Editing a minibinder against a Burkholderia DUF1120 protein

The target is a DUF1120 domain-containing protein from the Burkholderia cepacia complex.

Target sequence: MRKAISALAAAGALSAAPPVHAQSADLSVKGSITPAACAIQLGNNGEVDHGDIPSSTLSPGEPTALPAQHVPLAISCDGATRFAIAFADNRSGTAWGAGPTVFGLGETDGSRIGGYRLQFDPRSFTGDGATIESYQQSIDNGETWLSGDTLPVQPDTWVGFSDSANNSGPAAFRQVTGPLRVSTVIAPADELPATDEVPLDGSATLELKYL

Starting binder: DHKDLKDMTEEELEERLQLRLQQAKDAAQKIADEAKSDDEGQYEKIFDYSDDLYLAILQAMSVEKMIEKKKKERENQ

Backbone model:
């Protein structure tokens, strides 16, 4: 009993100290805070299909360029998020071409079939309704960034998007969309295997990196 | 024209090499000229010319490889 209740009964309401049946009650506040989630999507299920390429369209002793293709690329996040895209060449070591920006198209019978380049063209991407001001490249896994109006992708590097022209790295966006340019070159036909059909077997992984 | 590099003489290959090098020079000049313009679609054109430059260089390298092959074959006669 509370003594105030006994005193309240003797002096009416003033004599009652309410009985203490519980000195405390537990309150729980539950939930979880999770990082923002983003999704990356490529048009045409991420496929660039040049179809059947007649061998008569290939040069025997010189490389042949295929028409450039543009693949829609979209990144959508639950909220404004700083992110980059890491580009991995799943056919590393099979690139036919020159320079550091060539992705492999595979090998058949030990012959490299060709190479392709991936490129971000200037002012071709939109972030949260505004034109992307710059692309940001990191060759050191996000430690440092260089800005540019265009970006030919190197395998195993990171690419981000910014609303600034300086070297500040990726800005936060909820949505980024635009075309990824794909430029494919086939090795000279005389360097290709003497089989009836030679597949183009390029593969790259675009992996979101949260910053 | 349509003649395969392997069927060309060394003189014809040297002419083809100069053609591919001139095409690379022309593409580089188009990039420089377009970079000074204010034309609509300027940057798309620059990247088209950059692809042309890259292809011309690769083609020149292929022709040089054939020239070296032909010289090696002649020396082994």
């Amino acid at each position: 009993m509370r003594k105030a209740i006994s005193a309240l009964a003797a002096a009416g309401a003033l004599s009652a100290a309410p009985p203490v049946h519980a000195q405390s009650a537990d309150l729980s506040v539950k939930g979880s805070i999770t990082p923002a989630a983003c999704a990356i999507q490529l048009g045409n299920n991420g496929e660039v299909d040049h179809g059947d390429i007649p061998s008569s369209t290939l040069s025997p002793g010189e490389p042949t360029a295929l028409p450039a293709q543009h693949v829609p690329l979209a990144i959508s996040c639950d909220g404004a998020t700083r992110f980059a895209i890491a580009f991995a060449d799943n056919r590393s070591g099979t690139a036919w071409g020159a320079g550091p920006t060539v992705f492999g198209l595979g090998e058949t019978d030990g012959s490299r079939i060709g190479g392709y380049r991936l490129q971000f063209d200037p002012r071709s991407f939109t972030g949260d309704g505004a034109t992307i001001e710059s692309y940001q490249q990191s060759i050191d896994n996000g430690e440092t960034w260089l800005s540019g109006d265009t970006l030919p992708v190197q395998p195993d590097t990171w690419v981000g998007f910014s609303d600034s022209a300086n070297n500040s790295g990726p800005a936060a966006f909820r949505q980024v969309t635009g075309p990824l340019r794909v430029s494919t070159v086939i090795a000279p036909a005389d360097e290709l295997p003497a089989t009836d059909e030679v597949p183009l077997d390029g593969s790259a992984t675009l992996e979101l990196k949260y910053l | 024209d349509h003649k395969d590099l392997k069927d060309m003489t060394e003189e014809e290959l040297e002419e083809r090499l100069q053609l591919r090098l001139q095409q690379a020079k022309d593409a580089a000049q188009k990039i420089a000229d377009e970079a000074k313009s204010d034309d609509e679609g300027q940057y798309e054109k620059i990247f088209d010319y950059s692809d042309d430059l890259y292809l011309a260089i690769l083609q020149a390298m292929s022709v040089e490889k054939m020239i070296e092959k032909k010289k090696k074959e002649r020396e082994n006669q």

All structures and binding outcomes here are computer predictions, and none has been measured.

What does Q59Y, in the binder's second helix, do to the starting design? It is predicted to impair binding severely. Binder Q59 rests against target E62 and P63 and hydrogen-bonds to the P63 backbone. With tyrosine the binder cannot be placed reliably, perhaps because a rigid ring fits poorly against this target loop.

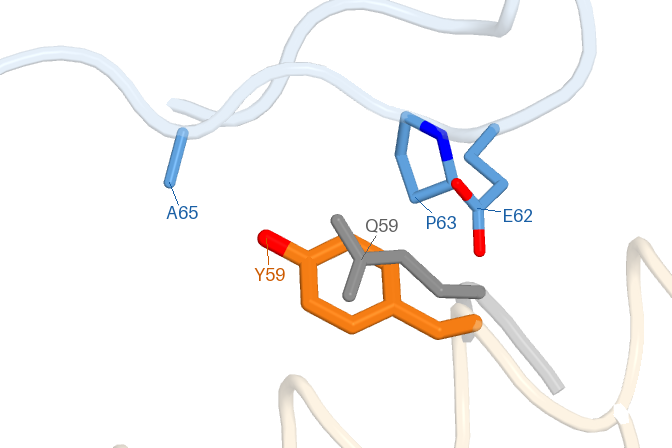
Q59Y beside target E62, P63 and A65, with the old side chain gray, the new one orange and target residues blue. Here and below, any dashes link polar atoms that lie close in one sampled model; the description keeps to bonds found in a majority of the models.

How does Y54R, on the same helix, fare? Predicted affinity is lower. The tyrosine lies against target A98, R117 and V185 and hydrogen-bonds to the A98 backbone. The mutant's position is uncertain, but arginine would remove the aromatic surface and bring a positive charge near target R117.

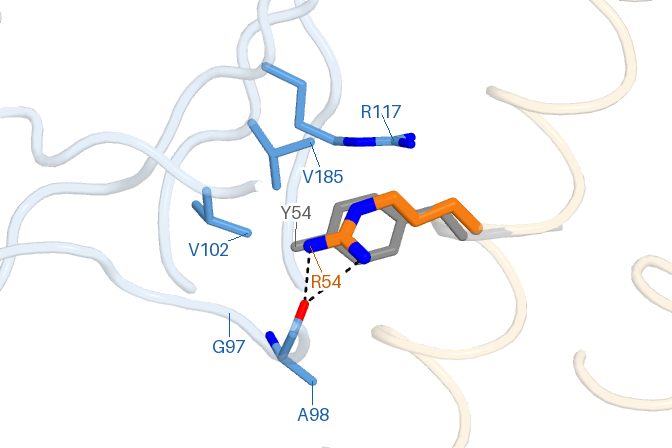
Y54R among target G97, A98, V102, R117 and V185.

What about E44Q/Q59K? This mutant is a better predicted binder and becomes the working design. Binder position 44 only grazes the target before and after. K59 loses the backbone hydrogen bond but stays against target E62 and P63, while binder Y43 gains contact with target R123 and binder V63 loosens from E62. A flexible, positive lysine plausibly suits the acidic E62, though neither edit is tested alone.

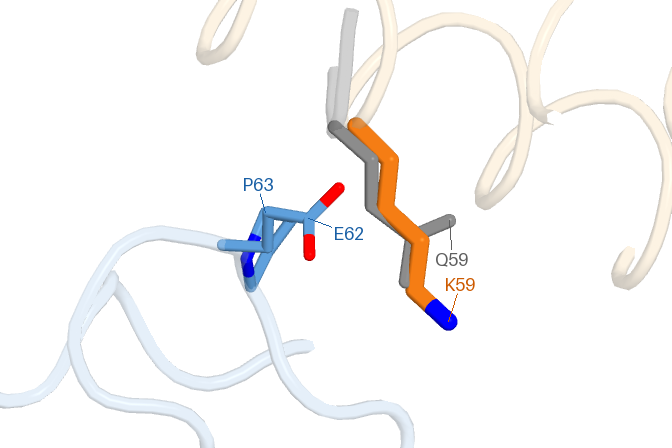
Q59K next to target E62 and P63.

Does E40D, early in the second helix, make a difference? It is expected to enhance affinity and is carried forward. The side chain shortens but keeps its charge. Neither version touches the target consistently, so the contacts do not explain the gain.

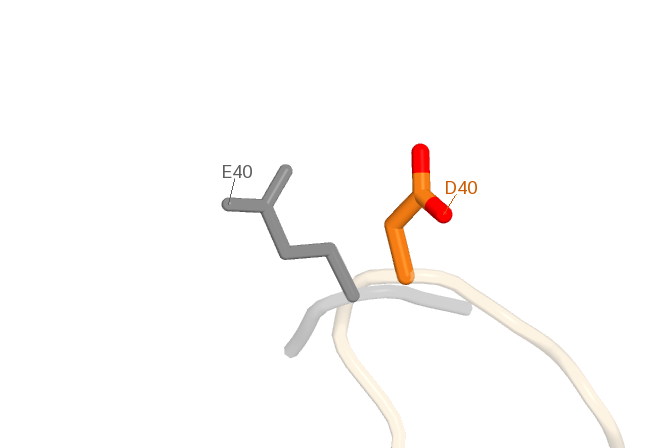
E40D, with no target residue near enough to draw.

What happens with L5Y/S62T? Predicted affinity is much lower. Binder L5, in the opening loop, sits against target G61 and E62, and binder S62 meets E62 from the second helix. No dependable complex emerges for the mutant. Both edits add bulk around one target loop, so either might crowd it.

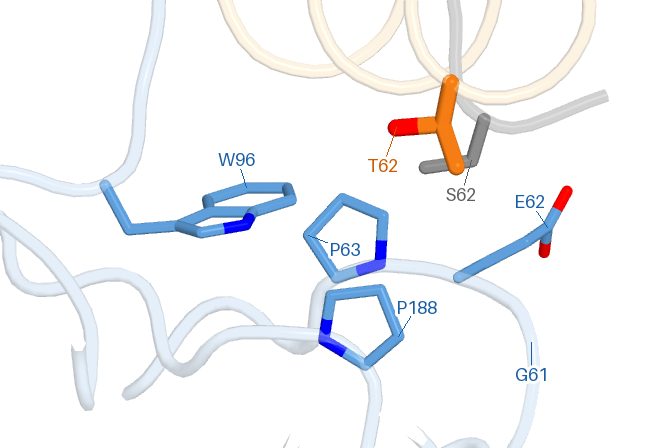
S62T near target G61, E62, P63, W96 and P188.

And Y43F, which removes a hydroxyl group? It gives a poorer predicted binder. Both rings lie against target P122 and R123, so the contacts offer no clear cause. This position may prefer a side chain with some polarity.

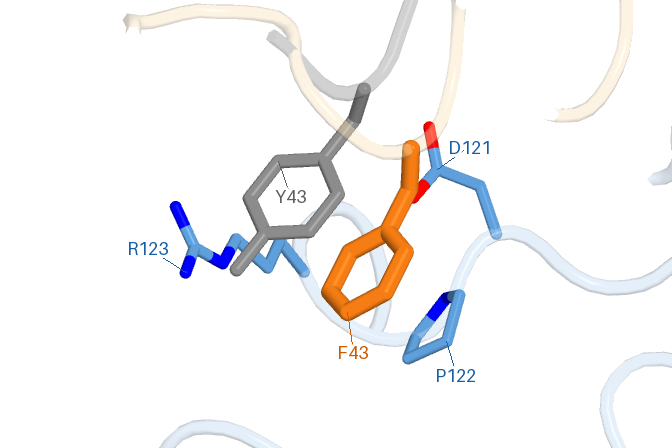
Y43F alongside target D121, P122 and R123.

What follows from L5A? It is expected to reduce affinity sharply, and the binder has no reliable placement. Alanine probably cannot reach target G61 and E62 as leucine does. Together with the earlier mutant containing L5Y, this suggests that leucine's size and shape suit the spot.

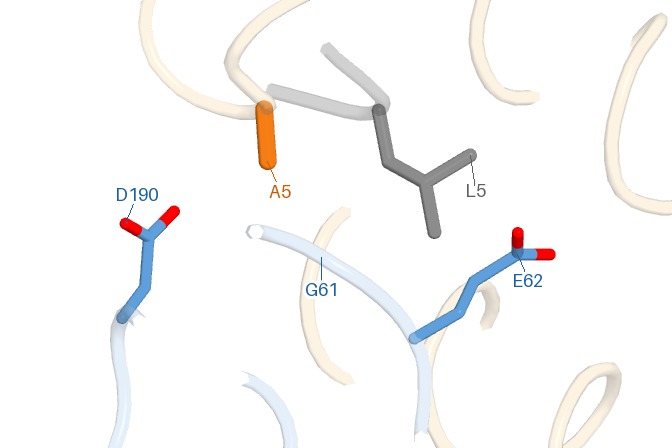
L5A with target G61, E62 and D190.

How does the pair Y43F/D48S compare? It is a far poorer predicted binder than the working design. Binder D48 forms a salt bridge with target R181, whereas serine makes no lasting contact. F43 keeps only target P122, binder L5 leaves target E62, and binder D51 loses its hydrogen bond to target S183. Since Y43F alone costs less, D48S appears to add to the damage.

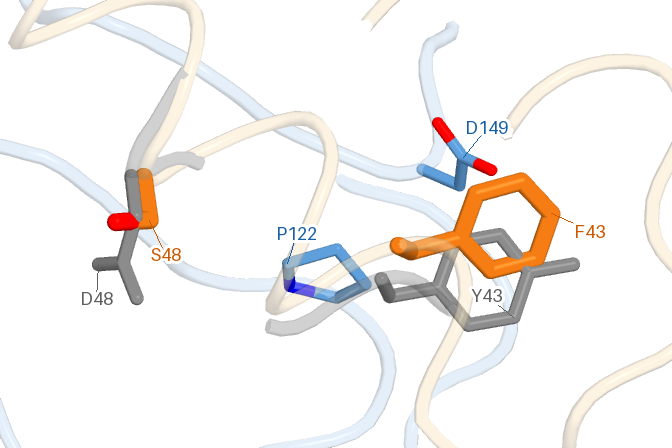
Y43F/D48S with target P122 and D149, the old binder overlaid on the new pose.

What if the edit is Y43E instead? Predicted affinity is essentially unchanged, and the working design keeps tyrosine. Glutamate gives up target P122 and R123, and binder D48 loses its bridge to R181, while binder D51 gains a hydrogen bond to target Q119. Neither the ring nor that bridge seems indispensable, perhaps because other polar contacts can compensate.

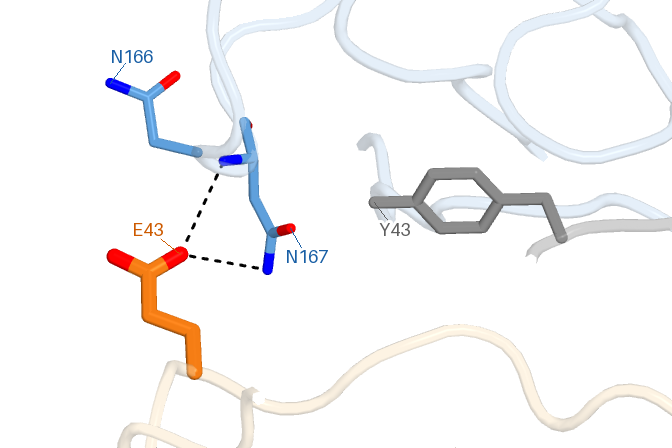
Y43E with target N166 and N167, the old binder overlaid on the new pose.

Where does K6M/V63A lead? It is predicted to impair binding greatly. Binder position 6 only brushes target D190 with either side chain. Alanine at 63 loses a light touch on target E62, and neighbouring binder S62 also comes away from it. Lost attraction to D190 or looser packing around E62 could contribute, but these small changes hardly account for so large a drop.

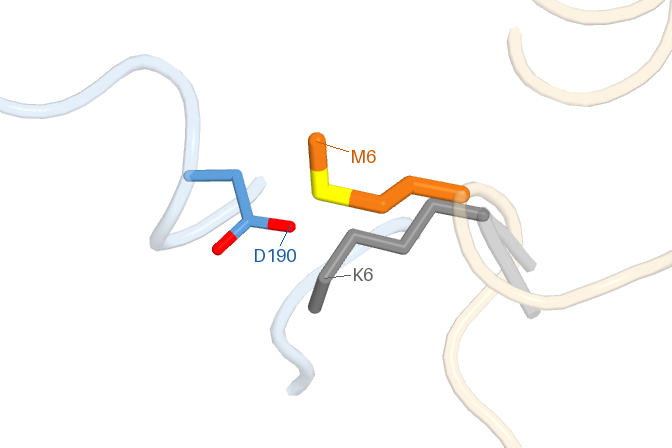
K6M near target D190.

What comes of F47W/S50F/D51S/K65L? Predicted affinity is far lower, with no trustworthy arrangement of the complex. The edits remove salt bridges from binder D51 to target R117 and R181, and from binder K65 to target E191. They also enlarge position 47, beside target D121, P122 and R181, and position 50, near R117 and Q119. Lost charge pairing and crowding are both plausible causes.

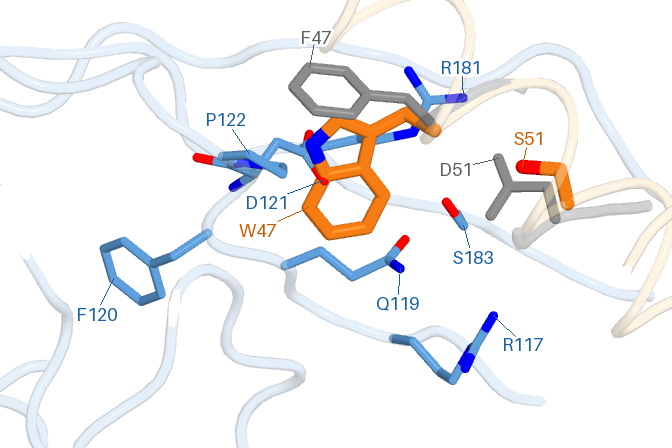
F47W/D51S near target R117, D121, P122, R181 and S183, the mutant overlaid on the earlier design's pose.

What does K65Y do by itself? It makes a much poorer predicted binder, whose position on the target is unresolved. Tyrosine cannot replace the lysine's salt bridge to target E191, which suggests that this charge pair anchors the later part of the second helix.

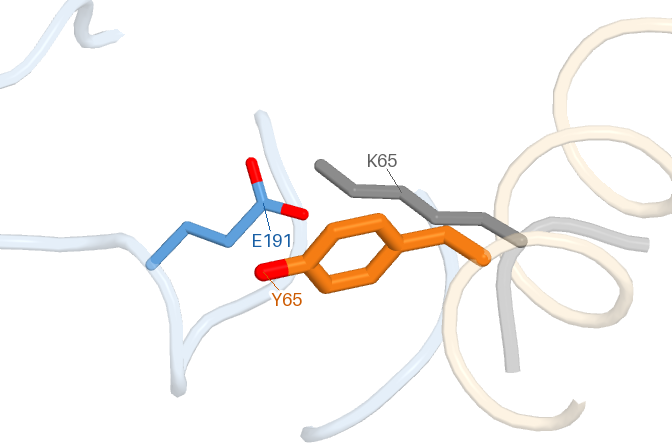
K65Y beside target E191.

How does the design respond to Y54Q? The edit is expected to reduce affinity substantially. Glutamine touches target R117 and hydrogen-bonds to it, but the bond to the target A98 backbone disappears, as does binder L58's contact with A98. As arginine also does poorly here, tyrosine's combination of ring and hydroxyl probably matters.

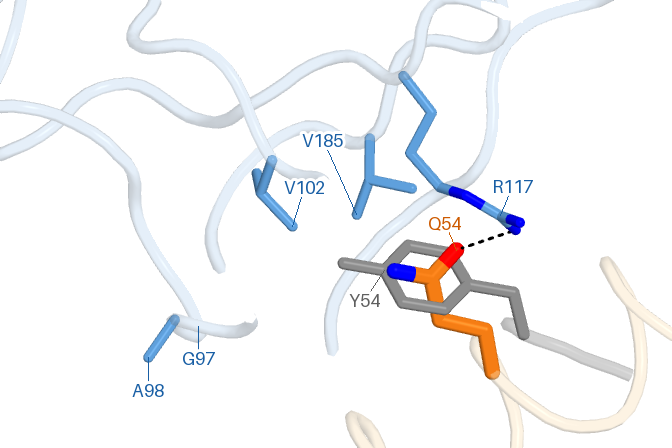
Y54Q among target G97, A98, V102, R117 and V185.

What is the effect of R20N/Y43L, one edit in each helix? Predicted affinity falls steeply, and the mutant cannot be positioned with confidence. Asparagine removes the charge with which binder R20 pairs with target E62, and leucine replaces the ring against target P122 and R123. The lost bridge is a reasonable suspect, but Y43F shows that a nonpolar replacement at 43 can also cost something.

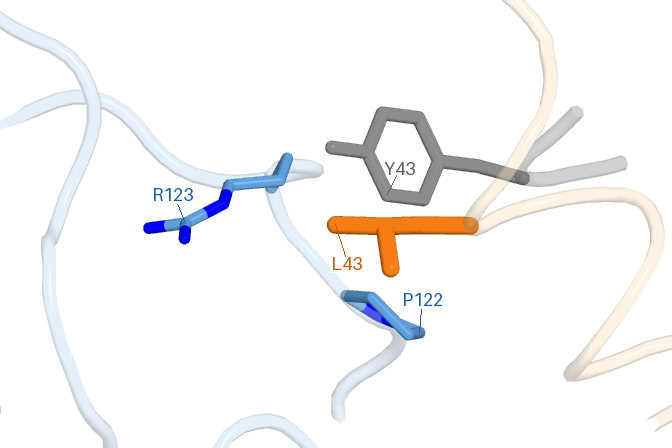
Y43L with target P122 and R123, the mutant overlaid on the earlier design's pose.

What happens when F47S trades a ring for a small polar group? It is predicted to improve binding and joins the working design. Phenylalanine leans on target D121, P122 and R181. Serine keeps the R181 contact and hydrogen-bonds to D121, while binder D51 gains a hydrogen bond to target Q119. This charged patch seems to suit a compact hydrogen-bonding residue better than a hydrophobic one.

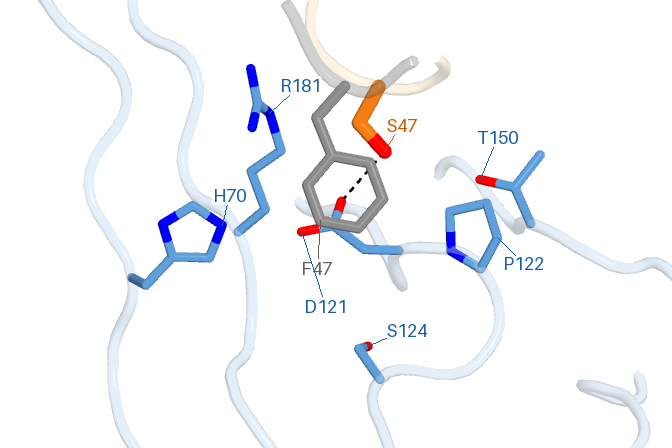
F47S among target H70, D121, P122, S124, T150 and R181.

How does R16K/S47K/D48G/D51M turn out? It is a far poorer predicted binder, with no convincing bound position. Binder D48 and D51 both lose the charge that pairs with target R181, and lysine at 47 would put a positive charge beside that arginine. Glycine may also weaken the helix, and R16K alters a partner of target E62. The separate effects cannot be untangled.

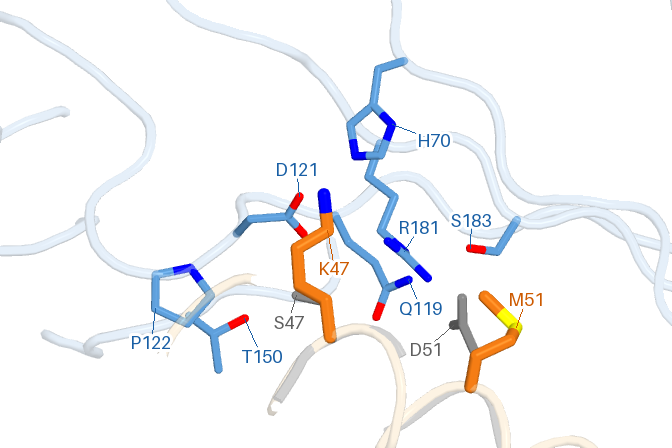
S47K/D51M near target Q119, D121, R181 and S183, the mutant overlaid on the earlier design's pose.

And A32K/E34A/A35K/S50D? Predicted affinity is higher, and all four edits are kept. In the first helix, binder positions 32 and 34 make no regular contact, and K35 just skims target D149. Binder D50 turns serine's glancing contact into a salt bridge with target R117. Binder D40 also now pairs with target R123, though D51 loses its bond to target Q119. Better matching of acids to arginines is a likely explanation, but no edit can be credited alone.

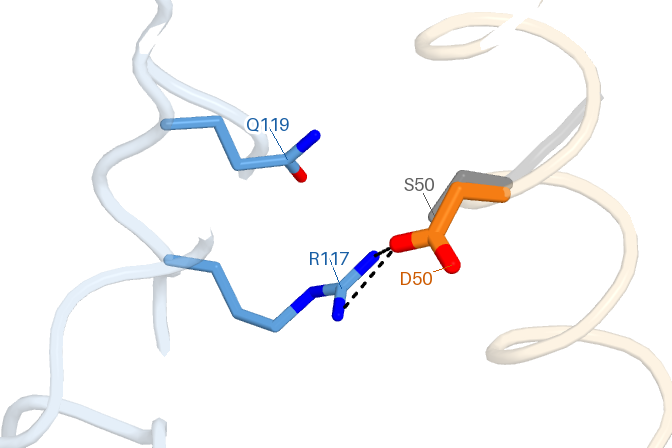
S50D beside target R117 and Q119.

What does S47R/L58D bring? It is expected to reduce affinity markedly. Binder L58 nestles against target W96, G97, A98 and V185. Aspartate keeps W96, hydrogen-bonds to the A98 backbone and pairs with target R117, but gives up G97 and V185. Binder R47 loses serine's bond to target D121. Binder D50 switches from R117 to R181, and binder D40 and D48 lose their bridges, although K35 gains one to target D149. The new polar contacts apparently cannot repay the lost hydrophobic packing and disturbed charge network, and either edit may be responsible.

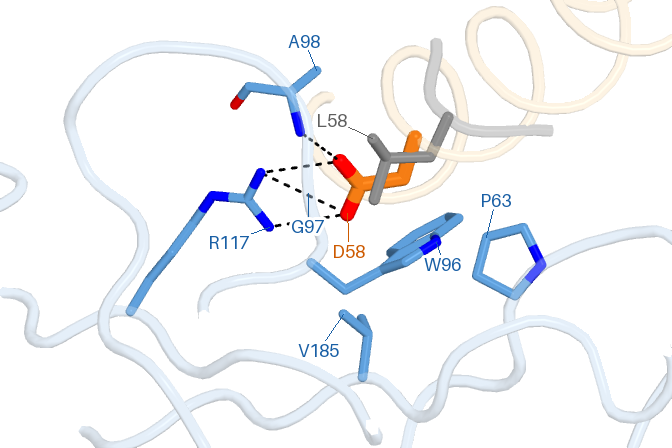
L58D among target P63, W96, G97, A98, R117 and V185.

Which design comes out best overall? It carries A32K/E34A/A35K/E40D/E44Q/F47S/S50D/Q59K and is a far better predicted binder than the start, with a confidently modelled interface.

Final sequence: DHKDLKDMTEEELEERLQLRLQQAKDAAQKIKDAKKSDDDGQYQKISDYDDDLYLAILKAMSVEKMIEKKKKERENQ

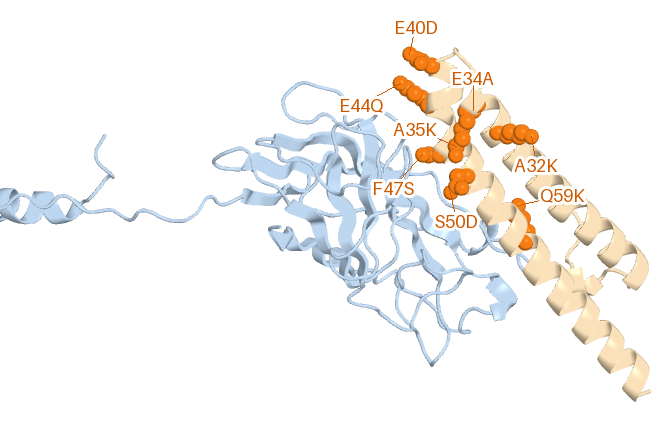
The whole final complex, with the target pale blue, the binder pale orange and side chains that differ from the start as orange spheres.

So what does this target want from a binder? The predictions favor a helix that presents acids to the target's arginines: binder D40 to R123, D48 and D51 to R181, and D50 and D51 to R117. Among these acids, a small polar S47 suits target D121. Further along, they favor binder Y54 reaching the target A98 backbone and a hydrophobic L58 against target W96 through A98 and V185. Positive side chains meet the target's acids, with binder R16, R20 and K59 around E62 and binder K65 at E191, while binder L5 fits against target G61 and E62.

Single edits argue against shrinking L5, replacing Y54 with arginine or glutamine, putting tyrosine at 59 or 65, and using phenylalanine at 43, where glutamate is tolerated. Combined edits warn, less specifically, against removing the central acids, placing a large or positive residue at 47, putting an acid at 58, or disturbing the side chains around target E62.